# A nanobody against the helical face of a RelE/StbE toxin

A methionine offers its flexible, greasy side chain on a helical face of the mRNA interferase RelE/StbE from Hyphomicrobiales. Leucines and alanines lie to one side of it, and acidic residues to the other. The starting nanobody reaches this face with its CDR2 and CDR3 loops.

Target: MKTVTYTSAALADLAKHRNRAAKIMDKVERYAADGLGNVKQLTGSPAKRLRVGDFRVIFEETATTITVSRIAPRGGIYD

Starting nanobody: QVQLQESGGGLVMTGGSLRLSCAVSGRTDSINIMAWFRQAPGKEREFVSGMYVIFGSTYSADSVKDRFTISRDKTKNTVYLQMNSLKPEDTAVYYCAATSRLIGARRLTESPFSYWGQGTQVTVSS

Predicted structure:
Amino acid sequence: MKTVTYTSAALADLAKHRNRAAKIMDKVERYAADGLGNVKQLTGSPAKRLRVGDFRVIFEETATTITVSRIAPRGGIYD
Amino acid sequence: QVQLQESGGGLVMTGGSLRLSCAVSGRTDSINIMAWFRQAPGKEREFVSGMYVIFGSTYSADSVKDRFTISRDKTKNTVYLQMNSLKPEDTAVYYCAATSRLIGARRLTESPFSYWGQGTQVTVSS
Repeated sequence: MKTVTYTSAALADLAKHRNRAAKIMDKVERYAADGLGNVKQLTGSPAKRLRVGDFRVIFEETATTITVSRIAPRGGIYD
Repeated sequence: QVQLQESGGGLVMTGGSLRLSCAVSGRTDSINIMAWFRQAPGKEREFVSGMYVIFGSTYSADSVKDRFTISRDKTKNTVYLQMNSLKPEDTAVYYCAATSRLIGARRLTESPFSYWGQGTQVTVSS
């Protein structure tokens, strides 16, 4: 399982949607463990987007780590 | 280190209520999740209810989510478990637990929790 880290911006985003936070983290951890999830690389960026219900999780990934930088609602530039 | 001390257990009749307390002391600034677990005789320790301290949100096991409520008094550094509509199957030793990890709800199991209290007995009689 890759190590998951949340930036302070991502933690603030999670706090704004606190009732969904645990389930969002579950989906990130599922992806970190076995690579499963609706993932897309963002155009012109090393960042990727994981779809979690009404949210998009923005992250960068190495061989051993996942760093979540933002959690944003659907319908924005991360769709 | 973090020290956890439970209190408030006892004997109560079916349908009754109890409030458990967990006093938290030591180096608490790194704690991300506080939780209650329980262990009935001959069974594994199971998750009951937890709080994501940084978010203020809570998550409870399906078997208790309509009856048990976790809460926190920040000024007293104390976590509570309000248990209502108690049933004989709620009889167990209840443990307060804490972790510095930030993990999803599906991983709220015994293993990720580093700090444990000694437990308090709750007995629900007919």

All structures and effects here come from comparing computer predictions, not from measurement. Each variant is built from and compared with the reference, the best design so far. Numbering runs sequentially along each chain, without an antibody scheme, and every mutation is in the binder.

## F55->L + R107->M

F55 in CDR2 rests against target L14, A15, A21 and M25, while R107 in CDR3 touches M1 and forms a salt bridge with E29. Predicted binding is far weaker, and no reliable pose emerges. A smaller hydrophobe and a lost charge pair could each be responsible.

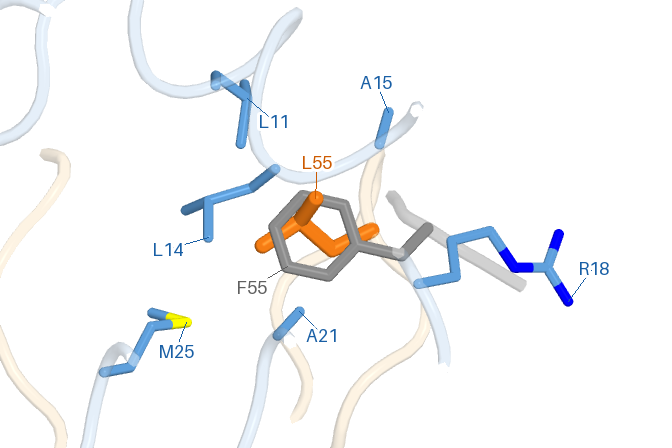
F55->L near target L14, A15, A21 and M25, with the old side chain gray, the new one orange and target residues blue. Each close-up shows one of several predicted models, with close polar atoms joined by dashes; some don't hold up in repeat predictions, and the text doesn't count them.

## A105->V + R106->S

Both CDR3 residues hydrogen-bond to target D26 through their backbones, and R106 also lies against it, near the like-charged target R30. This pair makes predicted binding much weaker, leaving the placement uncertain. Branched valine may crowd the close approach, or serine may cover D26 poorly.

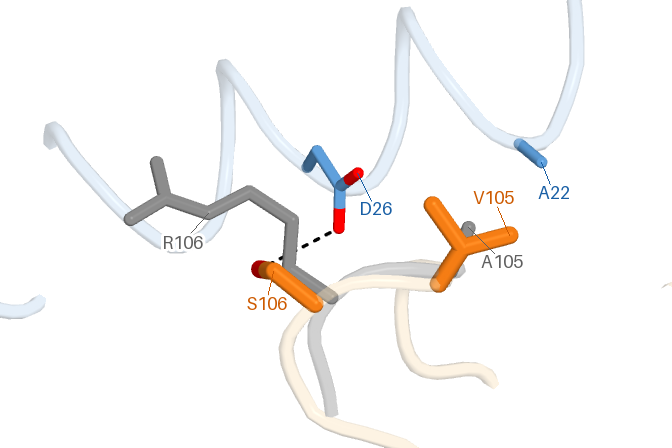
A105->V + R106->S beside target A22 and D26.

## S57->T + G104->D

S57 in CDR2 touches target R18 and hydrogen-bonds to its backbone; the backbone of G104 in CDR3 bonds to E29. The variant has far weaker predicted binding and no trustworthy geometry. Aspartate beside the acidic D26 and E29 is a plausible cause.

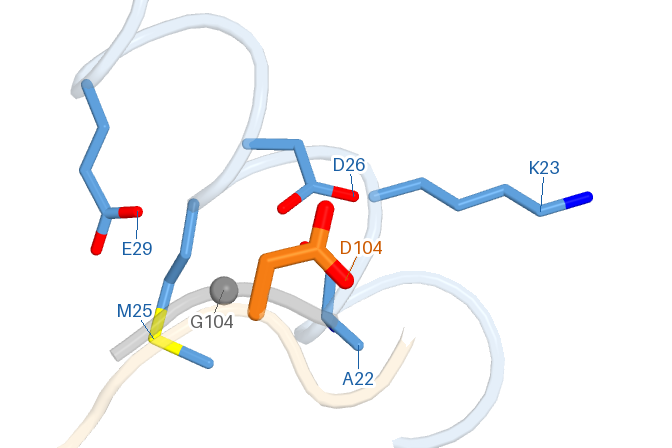
G104->D, overlaid on the reference pose, near target M25, D26 and E29.

## I103->E + R107->S

I103 in CDR3 only grazes target M25 and E29, whereas R107 pairs with E29. Predicted binding weakens sharply, and the complex is poorly defined. Removing a positive charge while adding a negative one probably suits this acidic patch badly.

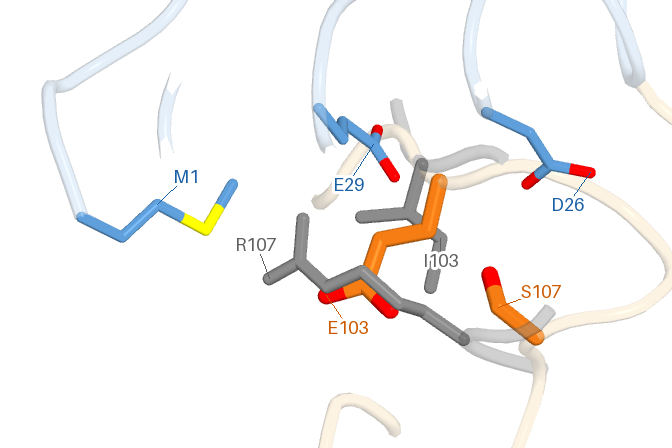
I103->E + R107->S, overlaid on the reference pose, with target M1, D26 and E29.

## F55->E + R106->S

F55 covers the nonpolar patch around target L14, and R106 leans on D26. The result is much weaker predicted binding, without a settled pose. Burying glutamate there would strip water from its charge, a likely cost, although serine may also contribute.

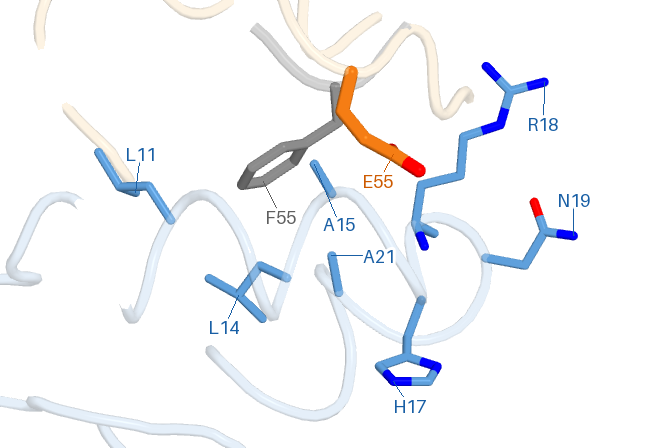
F55->E, placed on the reference pose, among target L11, L14, A15 and A21.

## F55->L + A105->F

The F55 ring spans target L14 to M25, and the backbone of little A105 bonds to D26. Predicted binding is far weaker, with no dependable contacts to inspect. Leucine may underfill one site while phenylalanine overfills the other.

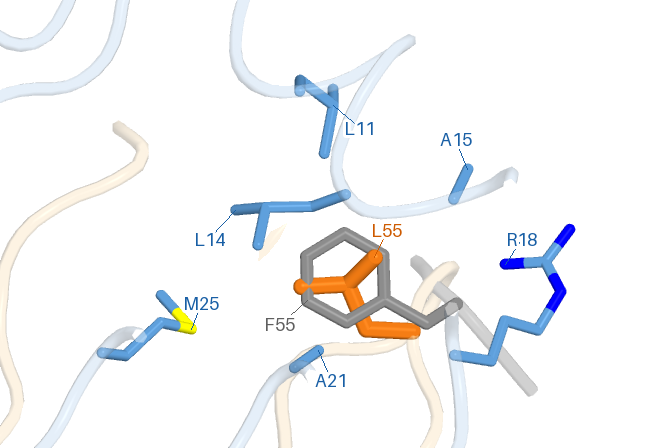
F55->L facing target L14, A15, A21 and M25.

## S57->I + R106->D

S57 bonds to the backbone of target R18, and R106 contacts D26. Together the mutations greatly weaken predicted binding and leave the pose unresolved. Isoleucine adds bulk close to the target backbone, and aspartate may repel D26.

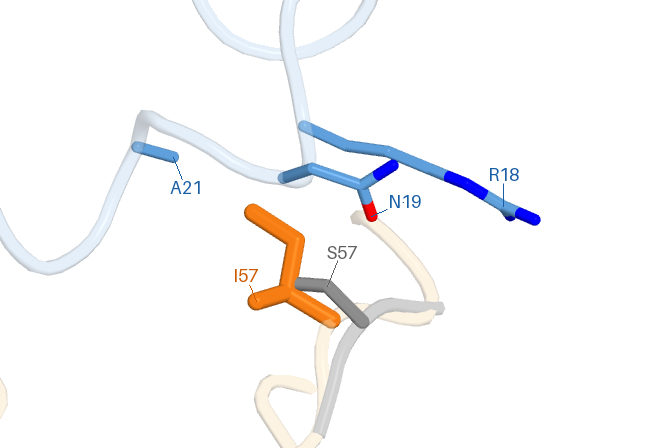
S57->I, overlaid on the reference pose, near target R18, N19 and A21.

## I103->D + G104->L

I103 brushes target M25 and E29, next to the backbone bond from G104 to E29. Much weaker binding is predicted, in no clear orientation. Charge repulsion is one possible reason; another is that the loop needs glycine's small size or flexibility.

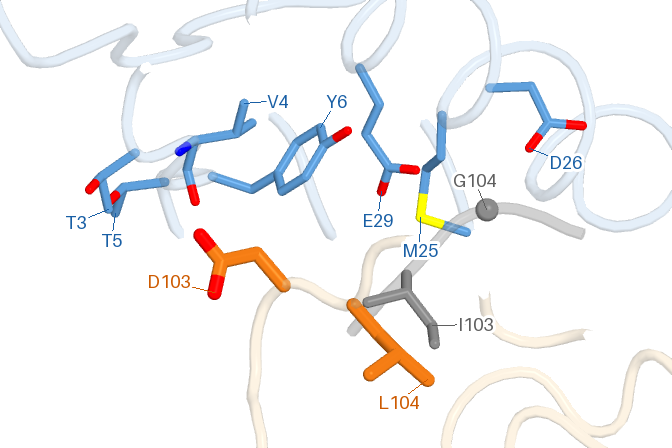
I103->D + G104->L, placed on the reference pose, with target Y6, M25, D26 and E29.

## Y52->M + F55->T

Y52 in CDR2 lies over target A22 and M25, sharing the methionine with F55. Predicted binding becomes far weaker, and the docking is uncertain. Removing both rings probably leaves too little surface against the target's nonpolar face.

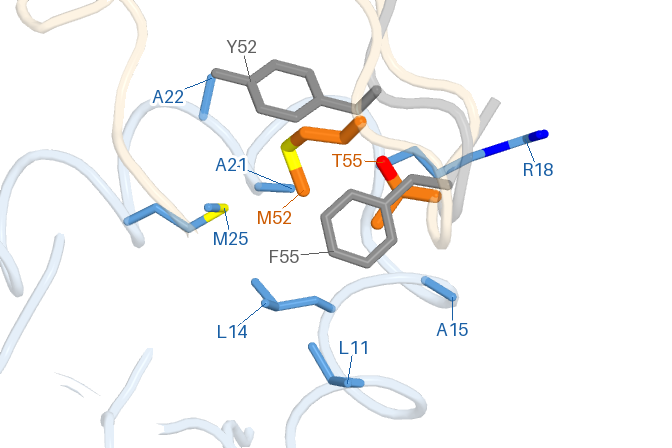
Y52->M + F55->T opposite target L14, A21, A22 and M25.

## S57->N + G104->R

S57 and G104 make hydrogen bonds to target R18 and E29, respectively. Here predicted binding is much weaker, and no convincing complex forms. Since acidic, nonpolar and basic replacements of G104 fare alike, space or backbone shape may matter more than charge, though none is tested alone.

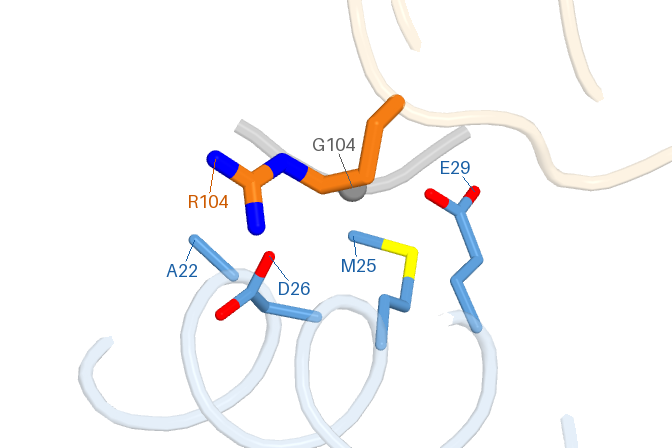
G104->R near target A22, M25, D26 and E29.

## I54->S + S57->G

I54 in CDR2 skims target L11, while S57 hydrogen-bonds to R18. Predicted binding is stronger, and this variant becomes the reference.

S54 still only skims L11, and G57 gives up the hydrogen bond, hardly meeting R18. The gains lie elsewhere: binder F55 reaches target L11, and binder Y59 settles against A22 and K23. Smaller side chains may let CDR2 seat its rings better, but neither mutation can be credited separately.

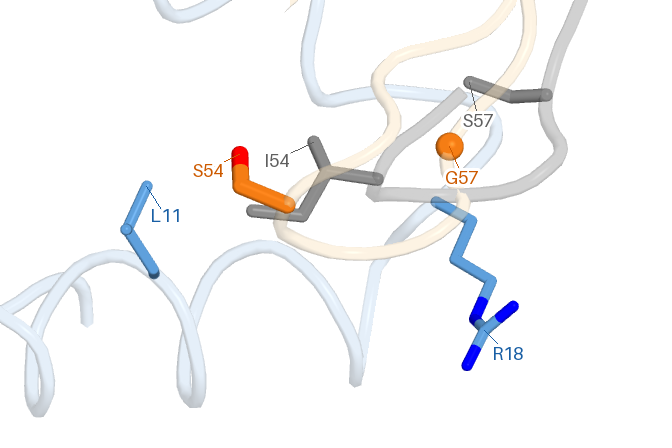
I54->S + S57->G beside target L11 and R18.

## T58->F + R106->I

T58 in CDR2 makes only glancing contact with target R18; R106 lies on D26 and bonds to it through the backbone. The pair gives stronger predicted binding, and both mutations pass into the reference.

F58 presses against R18 and N19 and forms a backbone-to-backbone hydrogen bond with R18. I106 preserves both interactions with D26, so these do not require arginine. Binder F55 loses contact with target M25. The new CDR2 contacts plausibly explain the gain, though isoleucine may share in it.

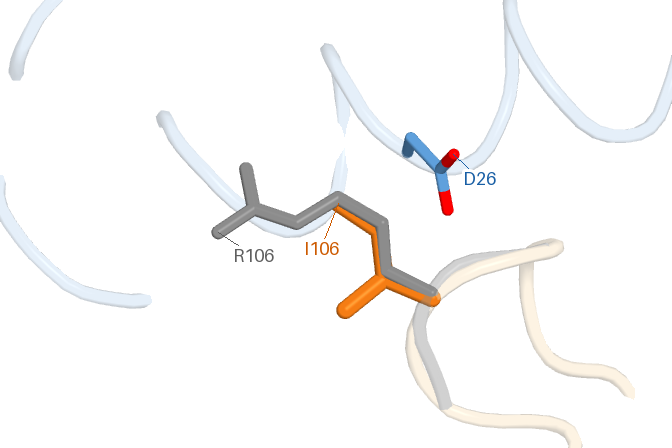
R106->I against target D26.

## Y59->L + L102->N

Y59 covers target A22 and K23, and L102 in CDR3 sits against Y6 and M25. Predicted binding is far weaker. L59 merely grazes A22, and binder F58 loses its hold on R18 and N19, although F55 regains M25. N102 keeps both neighbors, but a polar amide probably suits them less well than leucine.

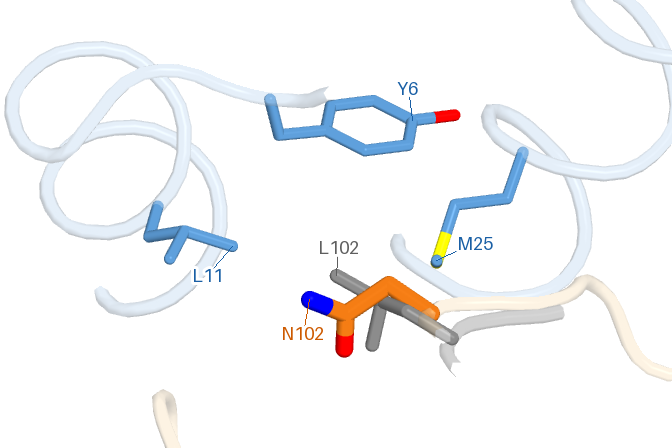
L102->N among target Y6, L11 and M25.

## Y52->K + Y59->Q

These tyrosines share target A22, with Y52 extending to M25 and Y59 to K23. Replacing them leaves predicted binding much weaker and the arrangement in doubt. Flexible polar chains are probably poor substitutes for rings lying across a helix.

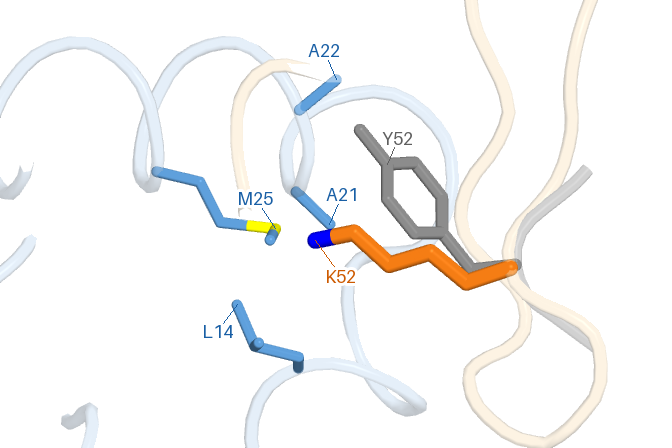
Y52->K, overlaid on the reference pose, near target L14, A21, A22 and M25.

## G56->Y + I103->A

G56 in CDR2 lightly touches target R18, as I103 does M25 and E29. Predicted binding is far weaker, with no reliable placement. Such faint contacts do not explain the loss; an effect on loop shape is possible.

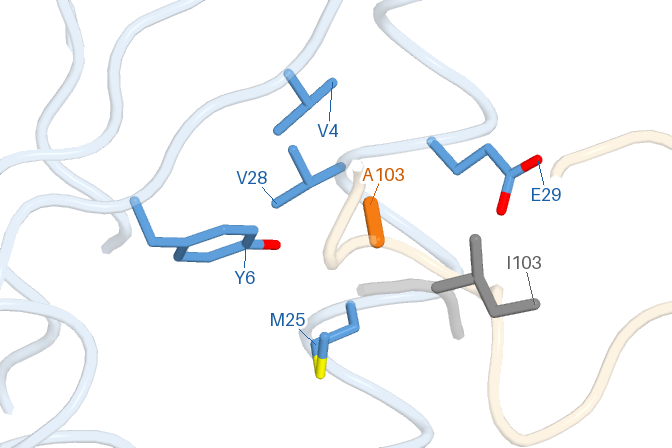
I103->A near target V4, Y6, M25 and E29.

## I103->V + A105->P

I103 sits at the fringe of target M25 and E29. In the reference, A105 nestles against A22, and its backbone bonds to both D26 and the A22 backbone. The variant's predicted binding is much weaker.

V103 keeps the faint contacts, while P105 touches A22 and D26 but makes neither hydrogen bond. Proline lacks a backbone NH, which probably accounts for much of the loss. Binder F58 also releases R18 and Y52 leaves A22, despite added contacts from F55 and R107.

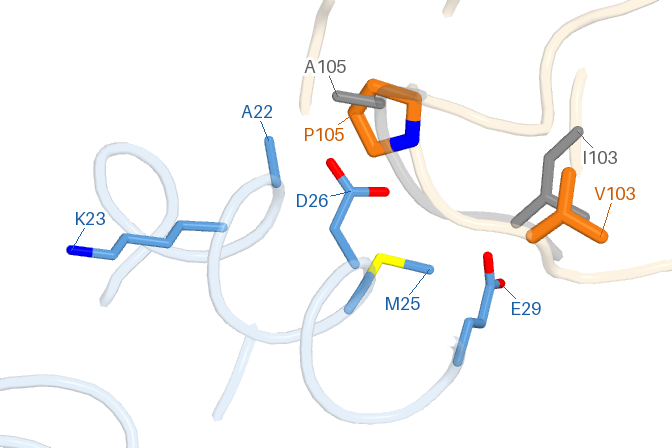
I103->V + A105->P along target A22, M25, D26 and E29.

## F58->T + A105->K

F58 engages target R18 and N19, and A105 engages A22 and D26. Binding is predicted to be far weaker, and the pose is indeterminate. Earlier references dock with T58, so suspicion falls on the long lysine, although losing the ring may add to the cost.

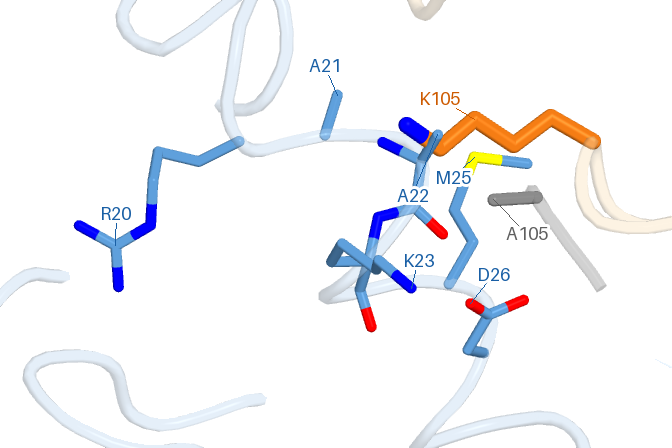
A105->K, placed on the reference pose, near target A22, K23 and D26.

## F55->V + F58->L

F55 now covers target L11, L14, A15 and A21, while F58 lies along R18 and N19. Predicted binding weakens greatly. V55 retains only L14, L58 finds no lasting contact, and binder A105 detaches from A22. Hydrophobicity alone seems insufficient without the reach of the rings.

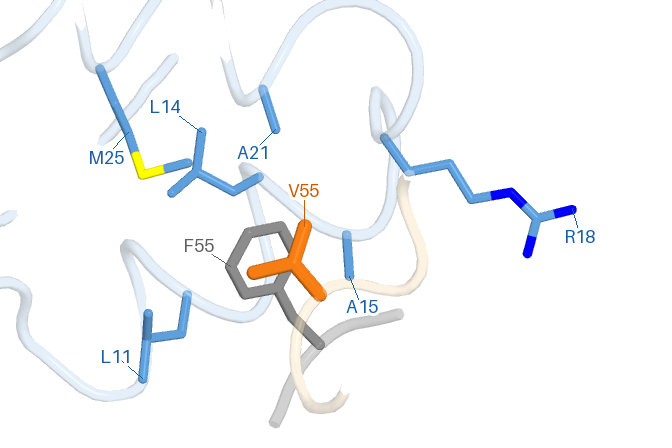
F55->V facing target L11, L14, A15 and A21.

## F58->E + I103->H

F58 rests on target R18 and N19, and I103 scarcely meets M25 and E29. Predicted binding is much weaker, with no well-defined complex. Glutamate might pair with R18 but probably cannot replace the ring's packing; histidine's share is unknown.

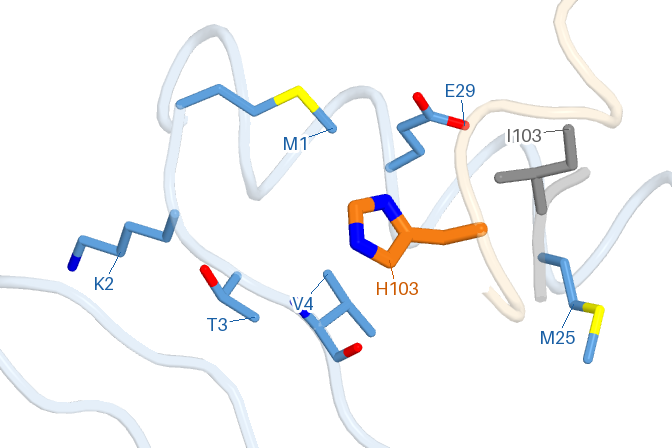
I103->H near target M1, V4, M25 and E29.

## What this target asks of a binder

The best design carries I54->S + S57->G + T58->F + R106->I. Its predicted binding is far stronger than that of the starting nanobody, and its interface is modelled with confidence.

Final nanobody: QVQLQESGGGLVMTGGSLRLSCAVSGRTDSINIMAWFRQAPGKEREFVSGMYVSFGGFYSADSVKDRFTISRDKTKNTVYLQMNSLKPEDTAVYYCAATSRLIGAIRLTESPFSYWGQGTQVTVSS

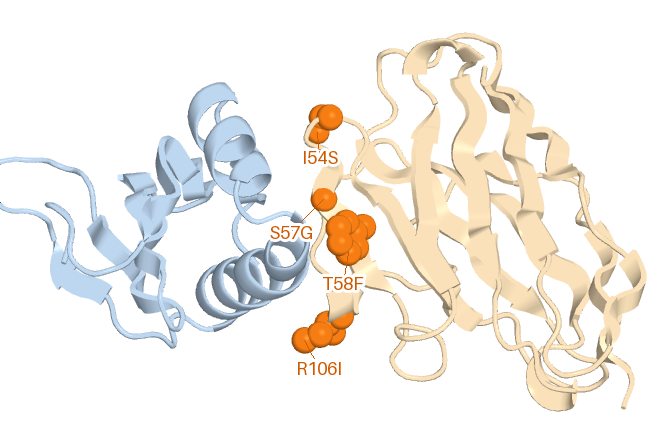
The whole final complex, with the target pale blue, the binder pale orange and side chains that differ from the start as orange spheres.

The predictions favor an aromatic CDR2: F55 on target L11, L14, A15 and A21, Y52 on A22 and M25, F58 on R18 and N19, and Y59 on A22 and K23. Small residues at binder positions 54, 56 and 57 accompany these rings and may help them settle.

In CDR3, they favor nonpolar L102 against target Y6 and M25, I103 retained, and small G104 and A105 with backbones free to bond to E29, D26 and A22. Isoleucine serves at 106 against D26, and R107 supplies the positive partner for E29.

Because the mutations come in pairs, preferences at single positions remain inferences. Within that limit, the predictions argue against shrinking the rings or making those positions polar, placing acidic residues near target D26 and E29, enlarging binder positions 104 and 105, and putting proline at 105.